Engineer: The target is a Rap1a/Tai family immunity protein from Paraburkholderia.

Target sequence: MKRLSCLVALSCALVSSGVAAQGLENAATFYNACKTPENLDLCAMFLAGYTSGARVQAVVSRQRELYCMPPDTTHKQKLDTVLSYMSTVPAGQTQPTASLVYKAFVRAWPCR

Starting minibinder: MKKSLEEILEEYIKLKKEIKGLTQEERRKKIYEFLKKNFDPSNPYYYGFIDVFVERGSLTKADGEKIIKEKEKEQ

Structure prediction before any mutation:
Amino acid sequence: MKRLSCLVALSCALVSSGVAAQGLENAATFYNACKTPENLDLCAMFLAGYTSGARVQAVVSRQRELYCMPPDTTHKQKLDTVLSYMSTVPAGQTQPTASLVYKAFVRAWPCR
Amino acid sequence: MKKSLEEILEEYIKLKKEIKGLTQEERRKKIYEFLKKNFDPSNPYYYGFIDVFVERGSLTKADGEKIIKEKEKEQ
Repeated sequence: MKRLSCLVALSCALVSSGVAAQGLENAATFYNACKTPENLDLCAMFLAGYTSGARVQAVVSRQRELYCMPPDTTHKQKLDTVLSYMSTVPAGQTQPTASLVYKAFVRAWPCR
Repeated sequence: MKKSLEEILEEYIKLKKEIKGLTQEERRKKIYEFLKKNFDPSNPYYYGFIDVFVERGSLTKADGEKIIKEKEKEQ
């Protein structure tokens, strides 16, 4: 009788909890990791940090943001918006997360 | 040199492992100490982190404001 199933189960548990921050720059990795409730805080933080950094870069380069997000938008709303958009983009697997985030925000909060 | 978003997220991932299974009050205390040690007011990524922690109830709004105020004075 073979009783090696315990090792396989342990390995699966480690994989499910082992998302690395460096992979979140890839949209497919972001989408798959951030659908998991355990990772929602990490993903909201990635998005909040990214949008803060992108805003600083736009000011330095004198670029205007192409989306008009309400100031009271929650981080959960931002994350949900990004994930909803990514679910509709079948060929987004190779795109940078930043590119799809920007597109998601422009779609959700168009300026006049 | 300011930490990248990836570097700060990796620090948070390590903290998540350490606080897994703790009570909410114990987690809040650990998160407060993490921010008190690591928050850098010249790095905009940390402001986003505080906002997320407060929104999720992992940090009180008062504690977030206290960290920001104290760290900005040290600058």

Analyst: All structures and changes in binding here are computed predictions, not measurements.

Engineer: The first step makes the binder swaps L5I, Y45W and E55Y. How does it fare?

Analyst: It scores far below the starting design, which remains our reference. There, L5 rests against target F46, G49 and Y50, Y45 against target G49 and G53, and E55 hydrogen-bonds to the target backbone at H75 and K76. Larger rings may fit poorly, but the variant has no reliable placement to check.

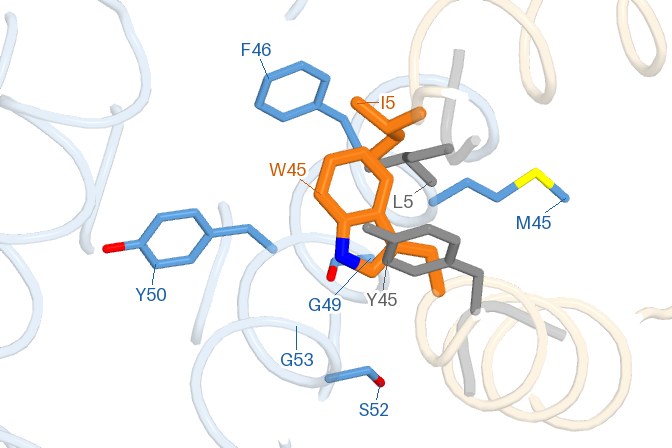
Y45W and L5I near target F46, G49 and Y50, with old side chains gray, new ones orange and target residues blue. Only one of the repeated predictions is pictured each time, with dashes for its possible hydrogen bonds; the text counts only contacts that most of the models share.

Engineer: What about K16Q with F53L?

Analyst: Predicted affinity decreases sharply, and the model cannot settle on a pose. K16, in helix 1, forms a salt bridge with target D41, which neutral glutamine cannot preserve. F53, in helix 3, contacts target M45. The lost charge is a plausible cause, though untested alone.

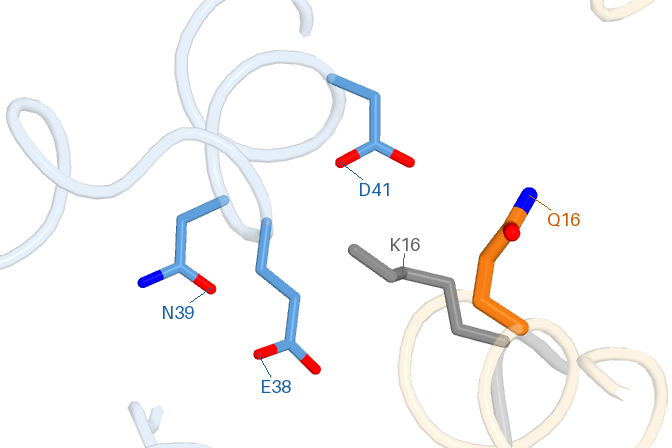
K16Q overlaid on the earlier pose, beside target E38, N39 and D41.

Engineer: And E10L with F53I?

Analyst: That pair is much less likely to bind, by the model, and its placement is uncertain. Leucine cannot make E10's hydrogen bond to the backbone of target A21, while isoleucine changes the shape offered to target M45. Either could matter.

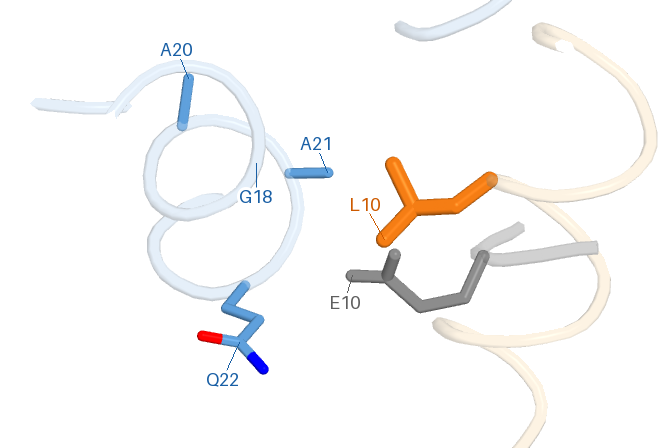
E10L near target A20, A21 and Q22.

Engineer: Next come K30R in helix 2 and S58A in a loop.

Analyst: This scores above the reference and replaces it, so both swaps carry forward. Neither position holds a steady contact with the target before or after, so the contacts don't explain the gain.

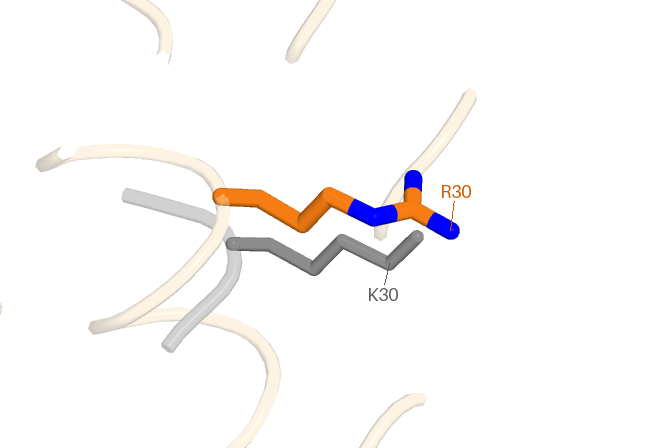
K30R, with no target residue close enough to draw.

Engineer: What happens with E6Y and G48T?

Analyst: Predicted affinity is about level, and the reference stays. Tyrosine removes a negative charge beside target E25, hydrogen-bonds to it, and reaches target A21, Q22 and F46. T48 sits against target A48, which glycine only grazed. However, binder L5 loses target F46 and binder P44 loses target V56, so gains and losses may cancel.

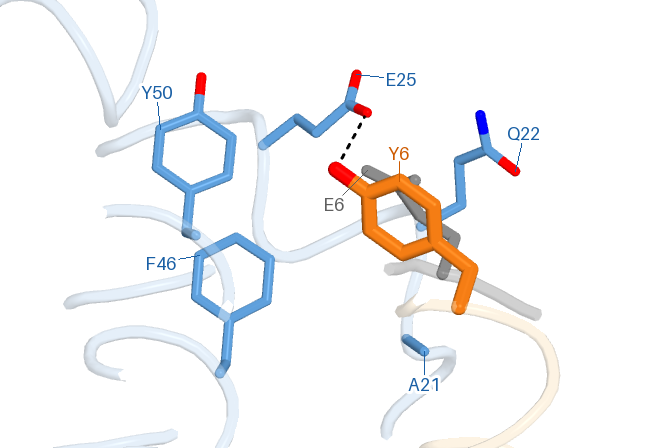
E6Y among target A21, Q22, E25 and F46.

Engineer: Suppose we combine E6Q, L9Q and F53L.

Analyst: The result falls far below the reference, without a dependable pose. L9 nestles among target A21, L42, M45 and F46. Polar glutamine probably suits that greasy patch poorly, though the swaps facing target E25 and M45 cloud the attribution.

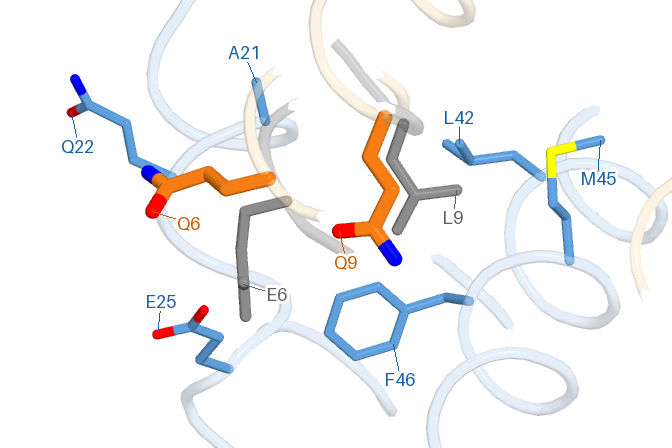
L9Q and E6Q near target A21, E25, L42 and F46.

Engineer: How about L9Y, I13M and P44S?

Analyst: Binding becomes far less likely, by the model, and no clear arrangement emerges. Tyrosine may crowd L9's site, and methionine reshapes I13's contact with target A21 and L42. Serine also replaces the helix 3 proline that meets target S52 and V56.

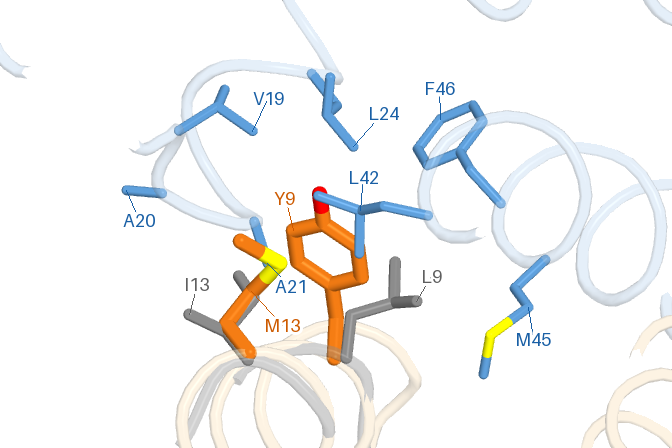
L9Y and I13M overlaid on the earlier pose, near target A21, L42 and F46.

Engineer: Now E6P, E10D and Y12K, all in helix 1.

Analyst: They bring a large decrease in predicted affinity, with the pose unresolved. Proline can disrupt a helix, and aspartate may be too short for E10's bond to target A21. Lysine gives up the Y12 ring, which lies against target M45 and hydrogen-bonds to target D41.

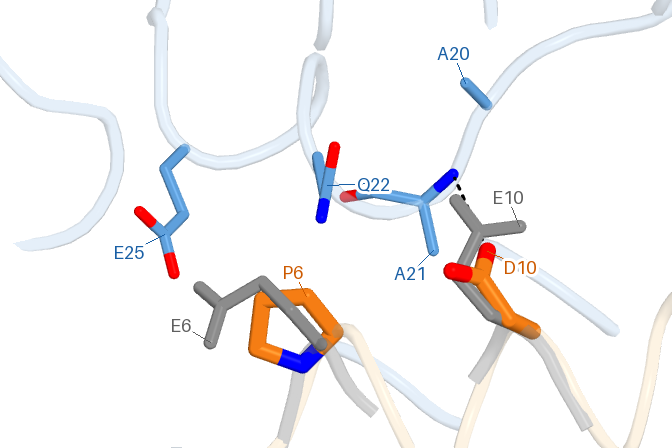
E6P and E10D beside target A21, Q22 and E25.

Engineer: What do L9I, V52I and F53A do?

Analyst: They score far below the reference and leave the binder's position in doubt. All stay nonpolar, yet all reshape side chains touching target M45. Isoleucine branches earlier than L9 and is bulkier than V52, while alanine removes F53's ring. Shape seems to matter alongside hydrophobicity.

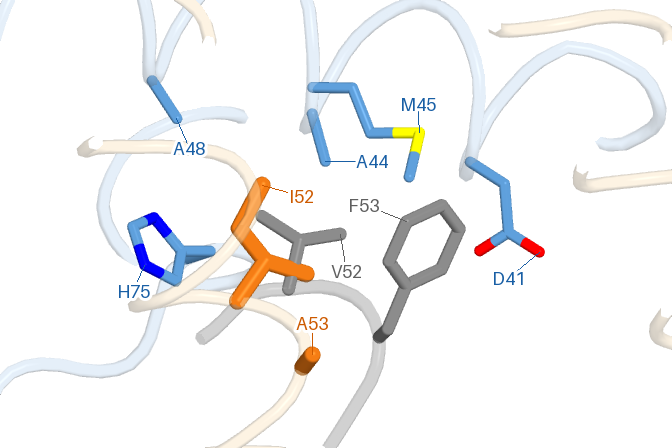
V52I and F53A near target A44, M45 and H75.

Engineer: And L9M with F53E?

Analyst: Predicted affinity decreases steeply, again without a trustworthy pose. Glutamate would put a charge against target M45, where nonpolar contact should be preferable. That leaves the milder L9M, facing the same patch, hard to judge.

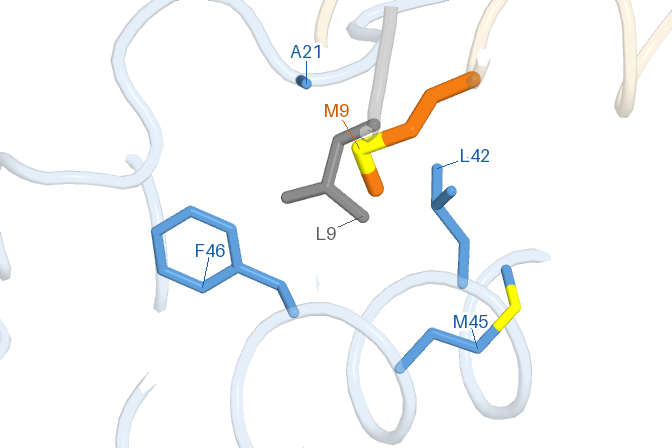
L9M among target A21, L42, M45 and F46.

Engineer: The next step has E6M, T23S and F49M.

Analyst: This design is more likely to bind, by the model, and becomes the reference with all three swaps. M6 removes the like charge beside target E25 and reaches target A21 and F46. M49 keeps the contact with target M45, and loop residue 23 still has no steady contact. Binder V52 gains target D41, while binder P44 loses target V56. E6M may help, but E6Y also removed that charge without a net gain.

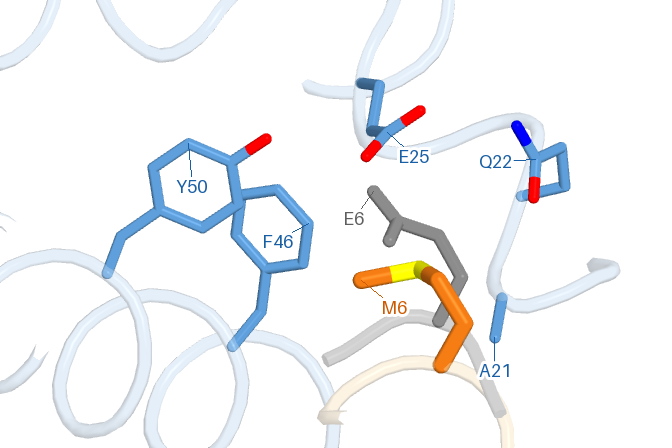
E6M near target A21, E25 and F46.

Engineer: From there, Y45F and M49A?

Analyst: The pair lands far below the reference. F45 keeps target G49 and adds target M45, but A49 hardly reaches that methionine. Binder L5 also loses target F46, and binder V52 loses target D41. Shrinking position 49 may leave a gap that phenylalanine cannot make up for.

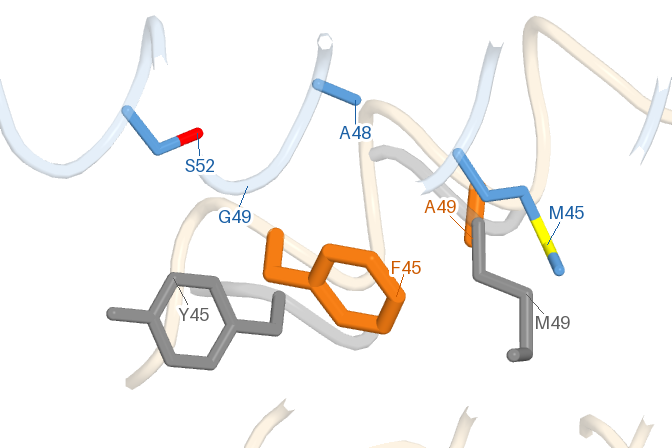
Y45F and M49A beside target M45, A48 and G49.

Engineer: What about P44Q and F53L, both in helix 3?

Analyst: Predicted affinity increases, and both swaps enter the new reference. Q44 only brushes target S52 and V56, L53 keeps the contact with target M45, and binder K16 gains close contact with target D41. These small changes don't clearly explain the gain. Leucine is evidently acceptable at 53 here, so its earlier losses may reflect the accompanying swaps or the older background.

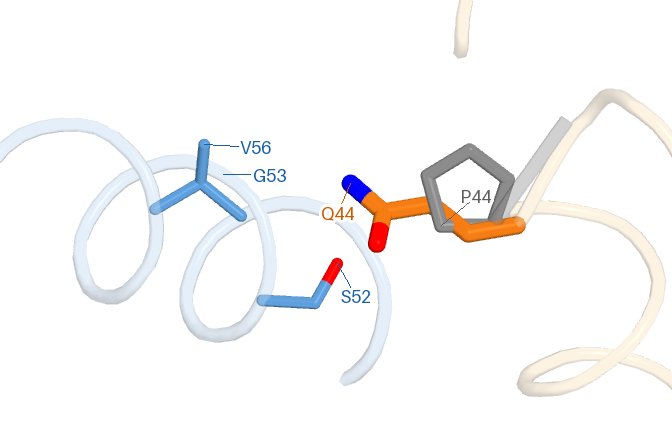
P44Q near target S52, G53 and V56.

Engineer: Then E10M, E55S and R56K?

Analyst: By the model, this variant is far less likely to bind. M10 loses the backbone hydrogen bond to target A21, and S55 loses those to target H75 and K76. K56 forms a salt bridge with target D41 but gives up target L40. The new bridge apparently cannot cover the losses.

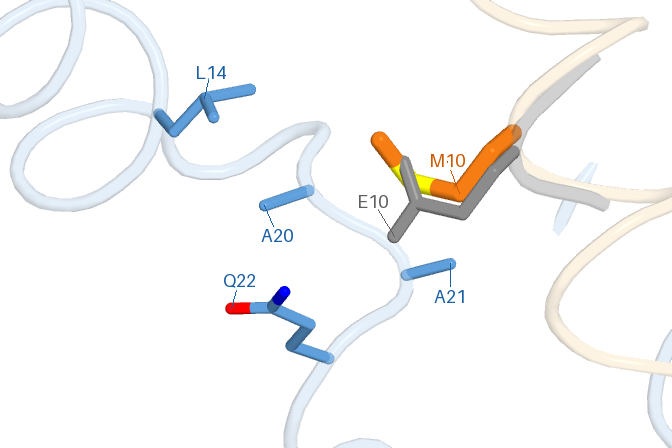
E10M beside target A20, A21 and Q22.

Engineer: How do M6F and L53I compare?

Analyst: They score far below the reference. F6 keeps target A21, Q22 and F46 and adds E25, while I53 still meets target M45. Elsewhere, binder R56 gains a salt bridge to target D41, but binder Y12 loses its hydrogen bond there, L5 loses target G49 and L9 loses target F46. The rigid ring or the earlier branch may unsettle neighbouring contacts.

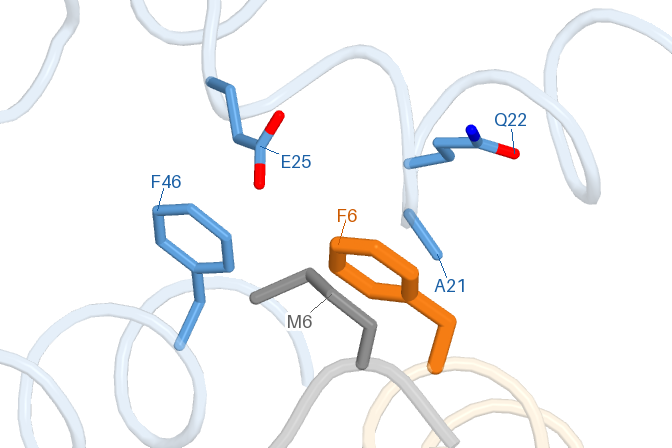
M6F among target A21, Q22, E25 and F46.

Engineer: What if we make V52A and R56A?

Analyst: Predicted affinity decreases greatly, and the binder shifts. V52 touches target D41, A44, M45 and H75, and R56 touches target L40 and D41. The alanines instead meet target Y50, G53 and Q57, while binder M6 and L9 lose contacts too. The larger side chains probably help hold helix 3 in place.

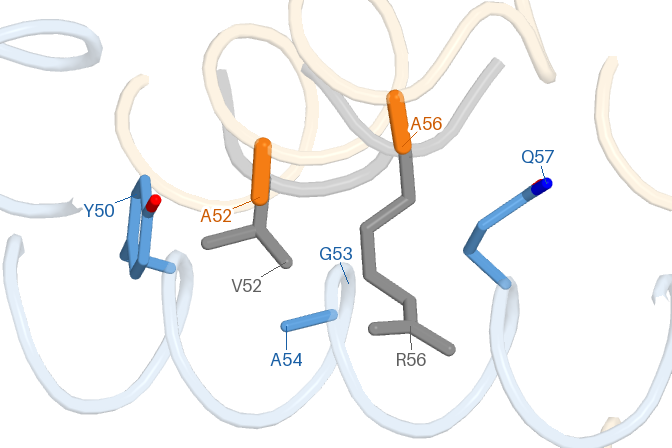
V52A and R56A with the designs overlaid, near target Y50, G53 and Q57.

Engineer: And L5V, L9N and G48P?

Analyst: The design drops far below the reference and adopts a different pose. V5 trades target F46 and G49 for L24. N9 leaves target A21, M45 and F46 and hydrogen-bonds to the backbone of target E38. P48 touches target A48 but may strain helix 3. Smaller or polar side chains seem to anchor helix 1 poorly.

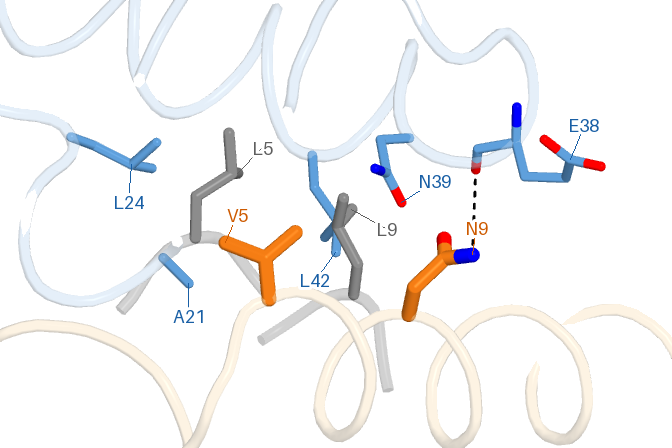
L9N and L5V with the designs overlaid, near target L24, E38 and L42.

Engineer: What comes of K16G with E55N?

Analyst: A large decrease in predicted affinity. Glycine loses the salt bridge to target D41 and the hydrogen bond to target E38's backbone. N55 still touches target H75 but loses the backbone bonds there and at K76. Binder D51 gains a hydrogen bond to target H75, and binder R56 a salt bridge to target D41, apparently without compensating.

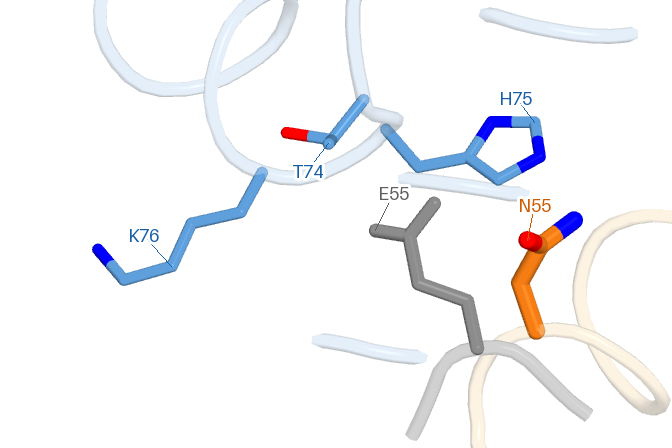
E55N beside target T74, H75 and K76.

Engineer: Which design is best overall?

Analyst: The one carrying E6M, T23S, K30R, P44Q, F49M, F53L and S58A. It scores far above the start, with a confidently predicted interface.

Final sequence: MKKSLMEILEEYIKLKKEIKGLSQEERRKRIYEFLKKNFDPSNQYYYGMIDVLVERGALTKADGEKIIKEKEKEQ

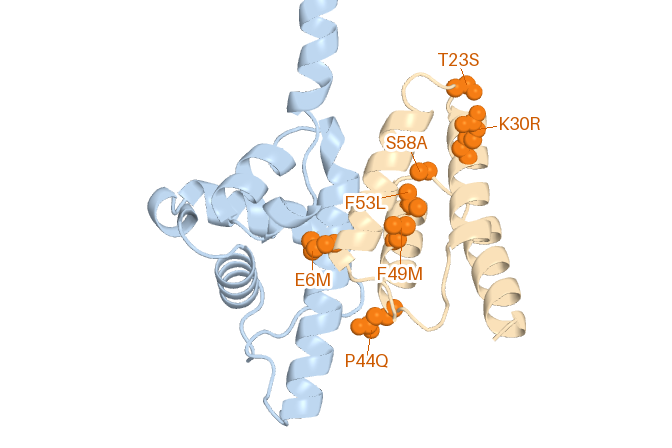
The final complex, with the target pale blue, the binder pale orange and changed side chains as orange spheres.

Engineer: So what does this target want from a binder?

Analyst: The predictions favor a closely fitted nonpolar centre over target A21, L42, M45 and F46. Binder helix 1 supplies L5, L9, I13 and a flexible, uncharged M6. Helix 3 covers target M45 with the medium-sized M49, V52 and L53, while Y45 rests on target G49.

Around that centre, they favor polar side chains with enough reach: binder E10 for target A21's backbone, Y12 and positively charged K16 for target D41, and E55 for the backbone of target H75 and K76. Binder R56 adds a long side chain against target L40 and D41.

They disfavor replacing binder L9, putting charge against target M45, trimming binder positions 49, 52 and 56 to alanine, and giving up the backbone hydrogen bonds. Every swap came with others, so these preferences are inferences from combinations.